# Substitutions in a nanobody against a Naumovozyma homeobox domain-containing protein

The target, a homeobox domain-containing protein from Naumovozyma: MLLQDSFNETSQDILNSSLSLFKKSLLLKQVYENYLYYRSRSPISKENKLLLENIFQKKPWLNTKEREFVAKSCGMSALQVRVWFINKRMRTKIK

The starting nanobody, numbered sequentially along its chain: QVQLVESGGGLVQAGGSLRLSCAASGATDSINVMTWFRQAPGKEREFVAAVILLFNLTTYLPSVKGRFTISRDNAKNTVYLQMSSLKPEDTAVYYCGGSTSLFGLTLEEVDYWGQGTQVTVSS

Predicted starting complex, target first:
Amino acid sequence: MLLQDSFNETSQDILNSSLSLFKKSLLLKQVYENYLYYRSRSPISKENKLLLENIFQKKPWLNTKEREFVAKSCGMSALQVRVWFINKRMRTKIK
Amino acid sequence: QVQLVESGGGLVQAGGSLRLSCAASGATDSINVMTWFRQAPGKEREFVAAVILLFNLTTYLPSVKGRFTISRDNAKNTVYLQMSSLKPEDTAVYYCGGSTSLFGLTLEEVDYWGQGTQVTVSS
Repeated sequence: MLLQDSFNETSQDILNSSLSLFKKSLLLKQVYENYLYYRSRSPISKENKLLLENIFQKKPWLNTKEREFVAKSCGMSALQVRVWFINKRMRTKIK
Repeated sequence: QVQLVESGGGLVQAGGSLRLSCAASGATDSINVMTWFRQAPGKEREFVAAVILLFNLTTYLPSVKGRFTISRDNAKNTVYLQMSSLKPEDTAVYYCGGSTSLFGLTLEEVDYWGQGTQVTVSS
């Protein structure tokens, strides 16, 4: 699910809820701030992308410790690294 | 400065339909939410519907959901309220509001008001 689709779905759920108008307005601001935060972090730096690509060429599957090490090296969360590797394997048709 | 002008009000029998218009002029790029409120005699101004312009997200007062539709024409800086299945309790002065807040839905967040247009629904 794309980041924009997640924002639209969450926002519509808030608007369709029984919450007060004040609460709806407040939550929409918070959801939008989260959307902007993750949108700004979506482009991985060229240096980090090159590092991830080089690691992937040598080892397309990481264990938990390796994932945490790569995450620390790239300034990413371990979840972000896991997702990046999953998507890369899909694009290169590796299972 | 923004100016809002409502039109389309009038007298209609119960079960009928009306379409209200709210034309915006001036510094309209500053408006992020367009809202319809209504006020019946002796009552407080009540939220009816809103559109969050940047995302085209809409929300409605529960008692009008399914009967009223808010929409917009970006080319004309105009927002509409299509009212169907009108009831005597929908009788009120309908006000268009504009908020400069990105998600301003509350009465207190409305920065610009129109003059209002009377809607009267007879039984």

All structures and effects on binding are computed estimates that have not been tested experimentally.

## T to I at position 28

The binder's T28, in CDR1, has no steady target contact. How does isoleucine here compare with the parent sequence in affinity?

The predictions match closely, so the parent stays. I28 also makes no lasting contact, which probably leaves its greater hydrophobicity unused.

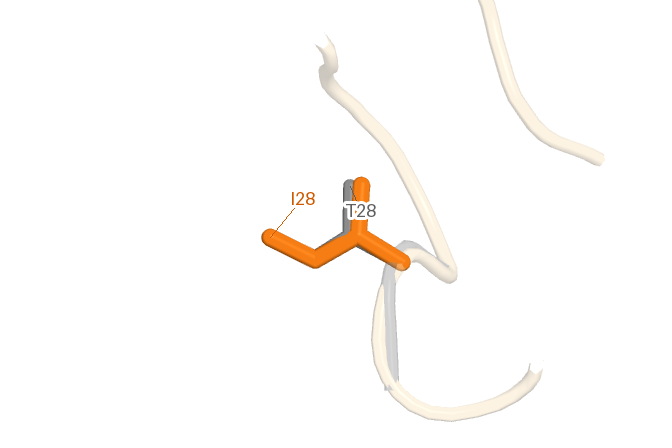
T to I at position 28 has no target residue nearby, in close-ups that show old side chains gray, new ones orange and target residues blue. Throughout, dashed lines are the polar contacts of just the one model drawn; the discussion ignores those that don't recur across predictions.

## D to S at position 29

The binder's D29, also in CDR1, makes no stable contact. What is the impact of serine on binding?

Negligible, the prediction suggests, and the parent is kept. S29 stays off the target. Elsewhere, the binder's E109 loses its hydrogen bond to target S25, apparently at little cost.

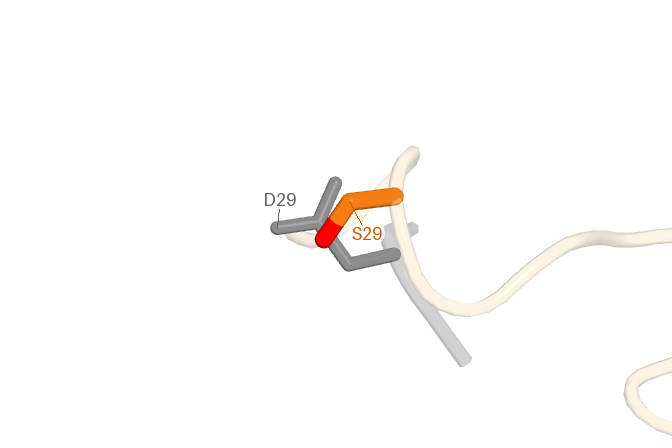
D to S at position 29, with no target residue close enough to draw.

## S to K at position 101 and E to D at position 109

In CDR3, S101 grazes target K29, while E109 forms a salt bridge with K29 and a hydrogen bond with target S25. Does this pair of substitutions leave binding unchanged?

No, predicted binding goes up, and this design becomes the parent sequence. K101 has no steady contact, and the shorter D109 only brushes S25. The contacts do not explain the gain, and neither substitution can be credited alone.

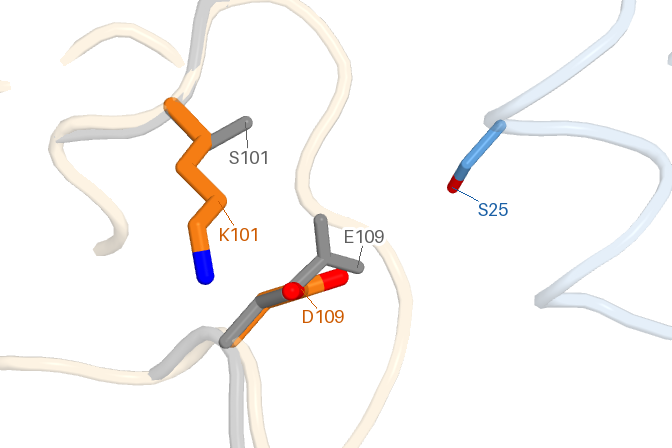
S to K at position 101 and E to D at position 109, with target S25.

## D to N at position 109

The binder's D109 lightly touches target S25. Is binding lost with asparagine?

No, it is predicted to be preserved, and the parent stands. N109 makes the same marginal contact, suggesting that a negative charge is dispensable here.

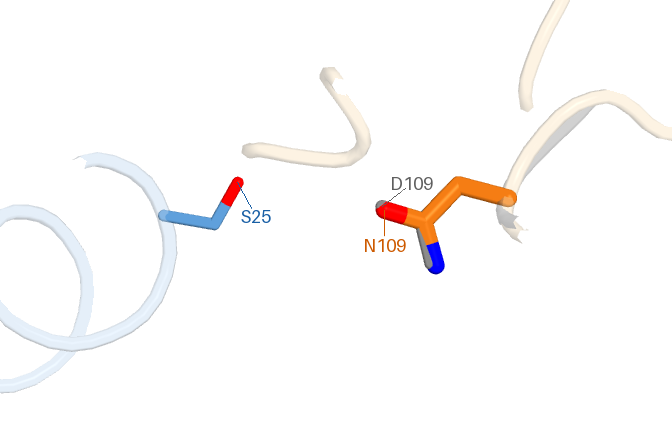
D to N at position 109, beside target S25.

## L to P at position 105

L105, in CDR3, rests against target L21. How does the proline design compare with the parent?

It falls far short in predicted affinity and is discarded. No reliable pose emerges. Proline restricts the backbone and lacks leucine's reach, so it may both distort the loop and remove a hydrophobic contact.

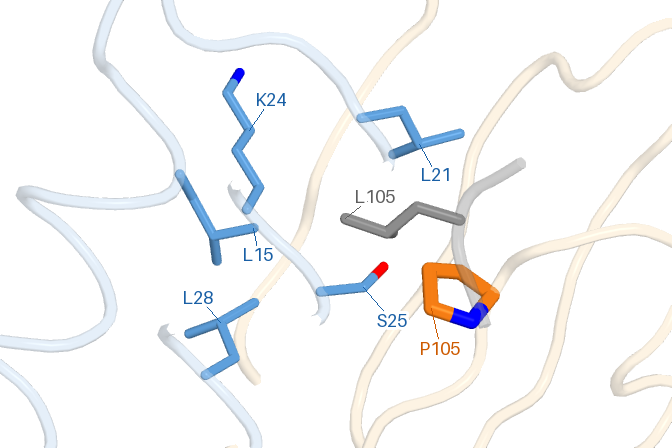
L to P at position 105, with target L15, L21, K24, S25 and L28.

## S to D at position 99 and D to E at position 109

In CDR3, S99 has no lasting contact and D109 skims target S25. How would you describe the pair's effect on binding?

Negative, by prediction, so both are dropped. D99 makes no steady contact, and the restored E109 only skims S25, without its earlier salt bridge. The contacts reveal no cause and do not single out either substitution.

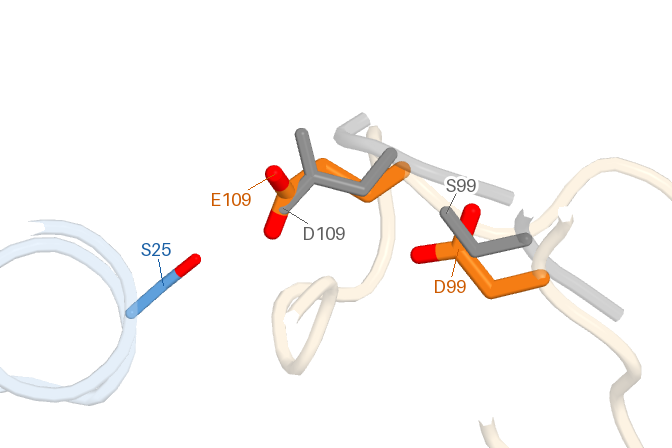
S to D at position 99 and D to E at position 109, with target S25.

## L to I at position 57

L57, in CDR2, lies against target Q12 and L15. Does isoleucine leave binding unchanged?

No, modeled binding goes down, and leucine stays. I57 touches the same residues. Binder T59 gains a hydrogen bond to target K24, while binder K65 loses one to target N16. Branching next to the backbone may fit less comfortably here.

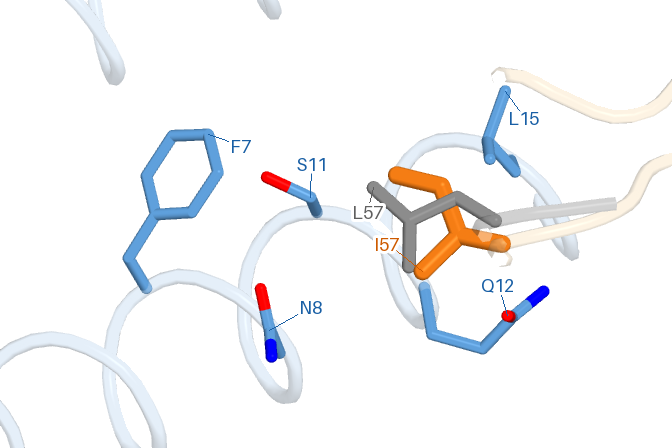
L to I at position 57, with target F7, N8, S11, Q12 and L15.

## L to G at position 57 and T to E at position 106

The binder's L57 contacts target Q12 and L15, and its T106, in CDR3, sits against target L21 and F22. Is binding lost with glycine and glutamate?

Yes, predicted binding declines sharply, and neither is carried forward. The complex has no dependable pose. A charge beside hydrophobic L21 and F22 could be costly, but this design alone cannot separate the substitutions.

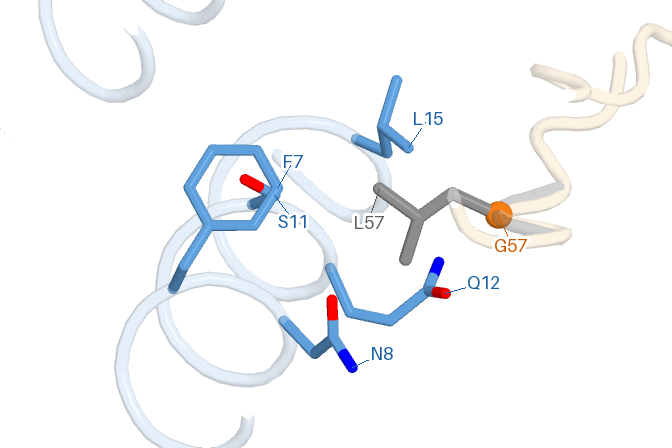
L to G at position 57, laid onto the parent's pose, with target F7, N8, S11, Q12 and L15.

## F to M at position 103

F103, in CDR3, packs against target L28, K29 and Y32, and its backbone hydrogen-bonds to target S25. How does methionine compare?

It falls short of the parent in predicted affinity and is set aside. M103 keeps these contacts, while binder L54 and L105 gain contacts with target Y32 and K24, respectively. A flexible chain probably fills this site less well than a flat ring.

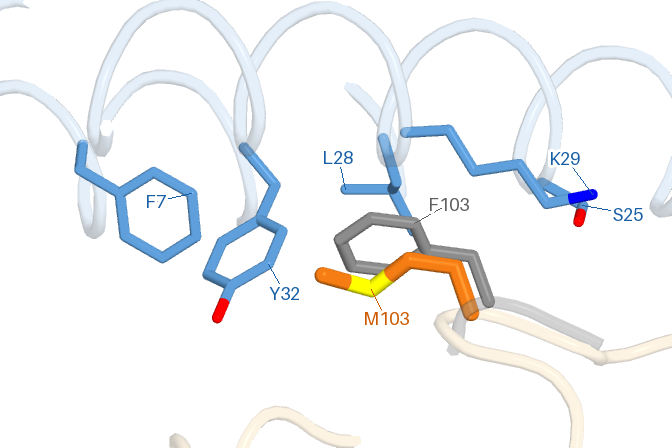
F to M at position 103, with target F7, S25, L28, K29 and Y32.

## N to Y at position 32 and F to Y at position 103

The binder's N32, in CDR1, has no stable contact, while F103 engages target S25, L28, K29 and Y32. What impact do the tyrosines have?

The predicted effect is negative, so the parent remains. The tyrosine at binder position 32 finds no steady partner. Y103 retains phenylalanine's contacts and also packs against S25. Its hydroxyl may suit this site poorly, though either substitution could be responsible.

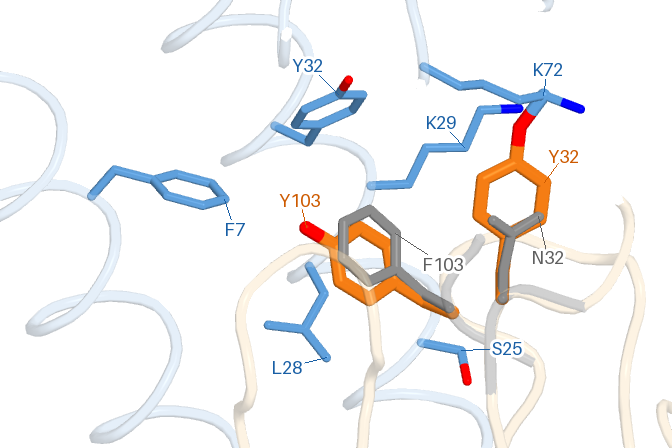
N to Y at position 32 and F to Y at position 103, with target residues including S25, L28, K29 and Y32.

## D to I at position 29 and L to Q at position 57

The binder's D29 is off the interface, and L57 meets target Q12 and L15. Does this pair leave binding unchanged?

Yes, essentially unchanged in the prediction, and the parent is retained. I29 makes no steady contact. Q57 keeps the L15 contact and hydrogen-bonds to target S11 and the backbone of target N8. Binder L54 gains contact with target Y32, T59 bonds to target K24, and K65 loses its bond to target N16. The new bonds may merely repay the cost of taking an amide out of water.

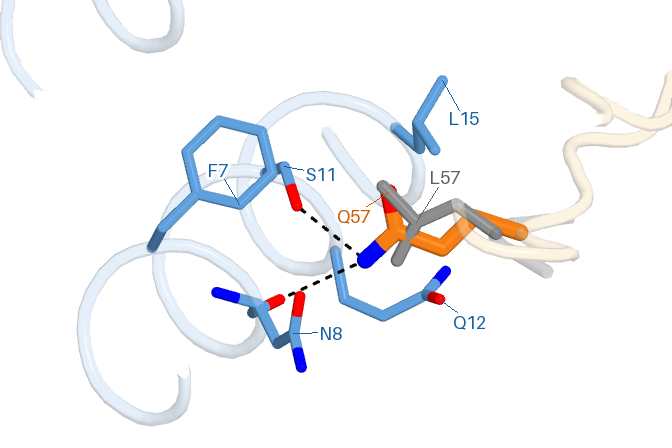
L to Q at position 57, with target F7, N8, S11, Q12 and L15.

## D to S at position 29 and L to Q at position 57

Again, the binder's D29 has no steady partner and L57 touches target Q12 and L15. Is binding lost with serine and glutamine?

No, modeled binding is preserved, and the parent stays. The contacts shift just as in the previous design. Similar results with serine and isoleucine suggest that position 29 matters little.

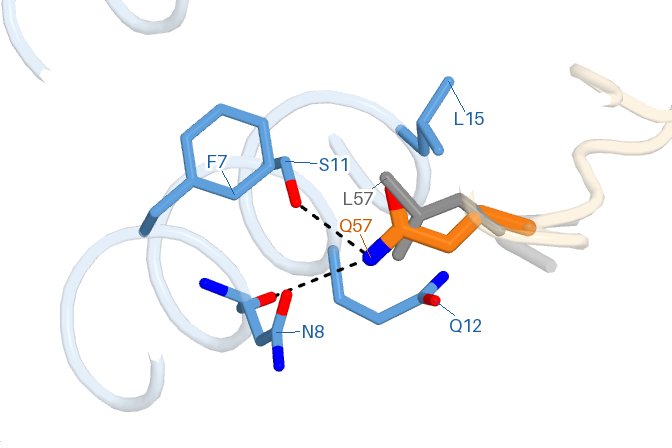
L to Q at position 57 in the design with serine at 29, near target F7, N8, S11, Q12 and L15.

## L to R at position 57

The binder's L57 sits against target Q12 and L15. How does arginine compare with the parent?

It falls far short in computed affinity and is rejected. The model finds no convincing pose. A long, charged side chain is probably hard to accommodate against this uncharged stretch of helix.

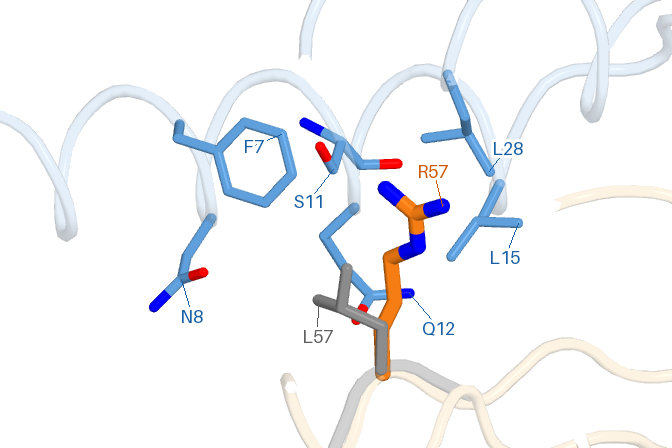
L to R at position 57, laid onto the parent's pose, with target residues including S11, Q12 and L15.

## D to Q at position 29 and L to R at position 57

The binder's D29 lacks a steady contact, while L57 packs against target Q12 and L15. What is the pair's effect on binding?

Strongly negative, according to the prediction, so neither is kept. The pose is again uncertain. Arginine alone does the same, making it the likely cause.

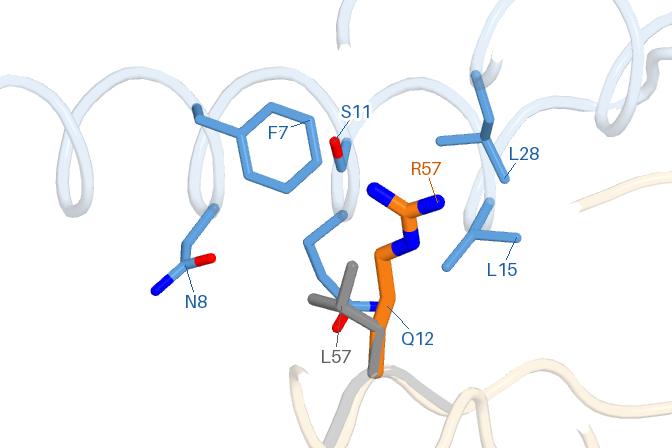
L to R at position 57 in the design with glutamine at 29, laid onto the parent's pose near target S11, Q12 and L15.

## L to G at position 57

The binder's L57 contacts target Q12 and L15. Does glycine on its own leave binding unchanged?

No, predicted binding goes up greatly, and this design becomes the parent sequence. G57 scarcely touches either residue. Binder L54 now packs against target F7 and Y32, and F55 trades target Y32 for S11. Binder K65 loses its bond to target N16.

Glycine's small size and flexibility may let CDR2 settle more closely, consistent with no larger replacement helping. The result also implicates glutamate at position 106 in the earlier paired design's decline.

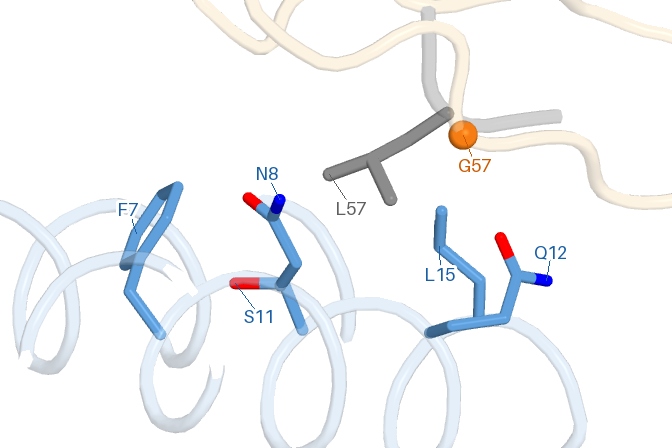
L to G at position 57, with target F7, N8, S11, Q12 and L15.

## L to V at position 54 and T to N at position 58

In CDR2, L54 lies against target F7 and Y32, and the backbone of T58 hydrogen-bonds to target Q12. Is binding lost with valine and asparagine?

Yes, predicted binding declines, and the parent is kept. N58 retains the backbone bond, but V54 contacts target L79 instead. Binder D29 now touches target L62, while binder N32 and the backbone of I31 hydrogen-bond to target R82. Valine may be too short to reach F7 and Y32, although the substitutions are not tested separately.

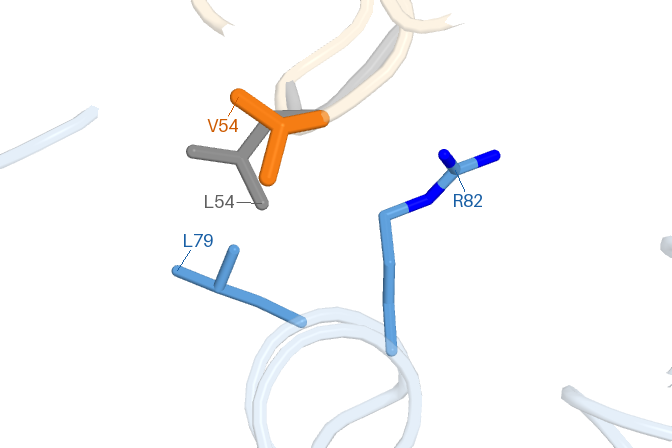
L to V at position 54, with target L79 and R82.

## What this target wants from a binder

The best design carries L to G at position 57, S to K at position 101 and E to D at position 109. It is predicted to bind far better than the starting nanobody, with a confidently modeled interface.

Its sequence: QVQLVESGGGLVQAGGSLRLSCAASGATDSINVMTWFRQAPGKEREFVAAVILLFNGTTYLPSVKGRFTISRDNAKNTVYLQMSSLKPEDTAVYYCGGSTKLFGLTLEDVDYWGQGTQVTVSS

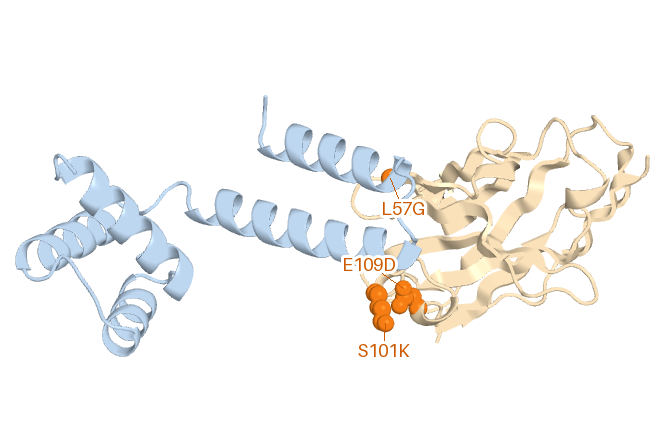
The final complex, with the target pale blue, the binder pale orange and substituted side chains as orange spheres.

The predictions favor largely hydrophobic contacts with the target's helices. In CDR2, the binder's L54 and F55 cover target F7, while I52, F55 and T59 gather around target L15. Hydrogen bonds run from the T58 backbone to target Q12, and from T59 to target K24 and the L15 backbone. Position 57 does best as glycine, tolerates leucine or glutamine, and fares worse with isoleucine and especially arginine.

In CDR3, the predictions favor phenylalanine at position 103, against target L28, K29 and Y32, with L102 also meeting Y32. The binder's L105, T106 and framework F47 cover target L21, and T106 also reaches target F22. Proline at 105 and, by inference, glutamate at 106 are best avoided. The substitutions tried at binder positions 28 and 29 appear to matter little, and position 109 needs no salt bridge in these models.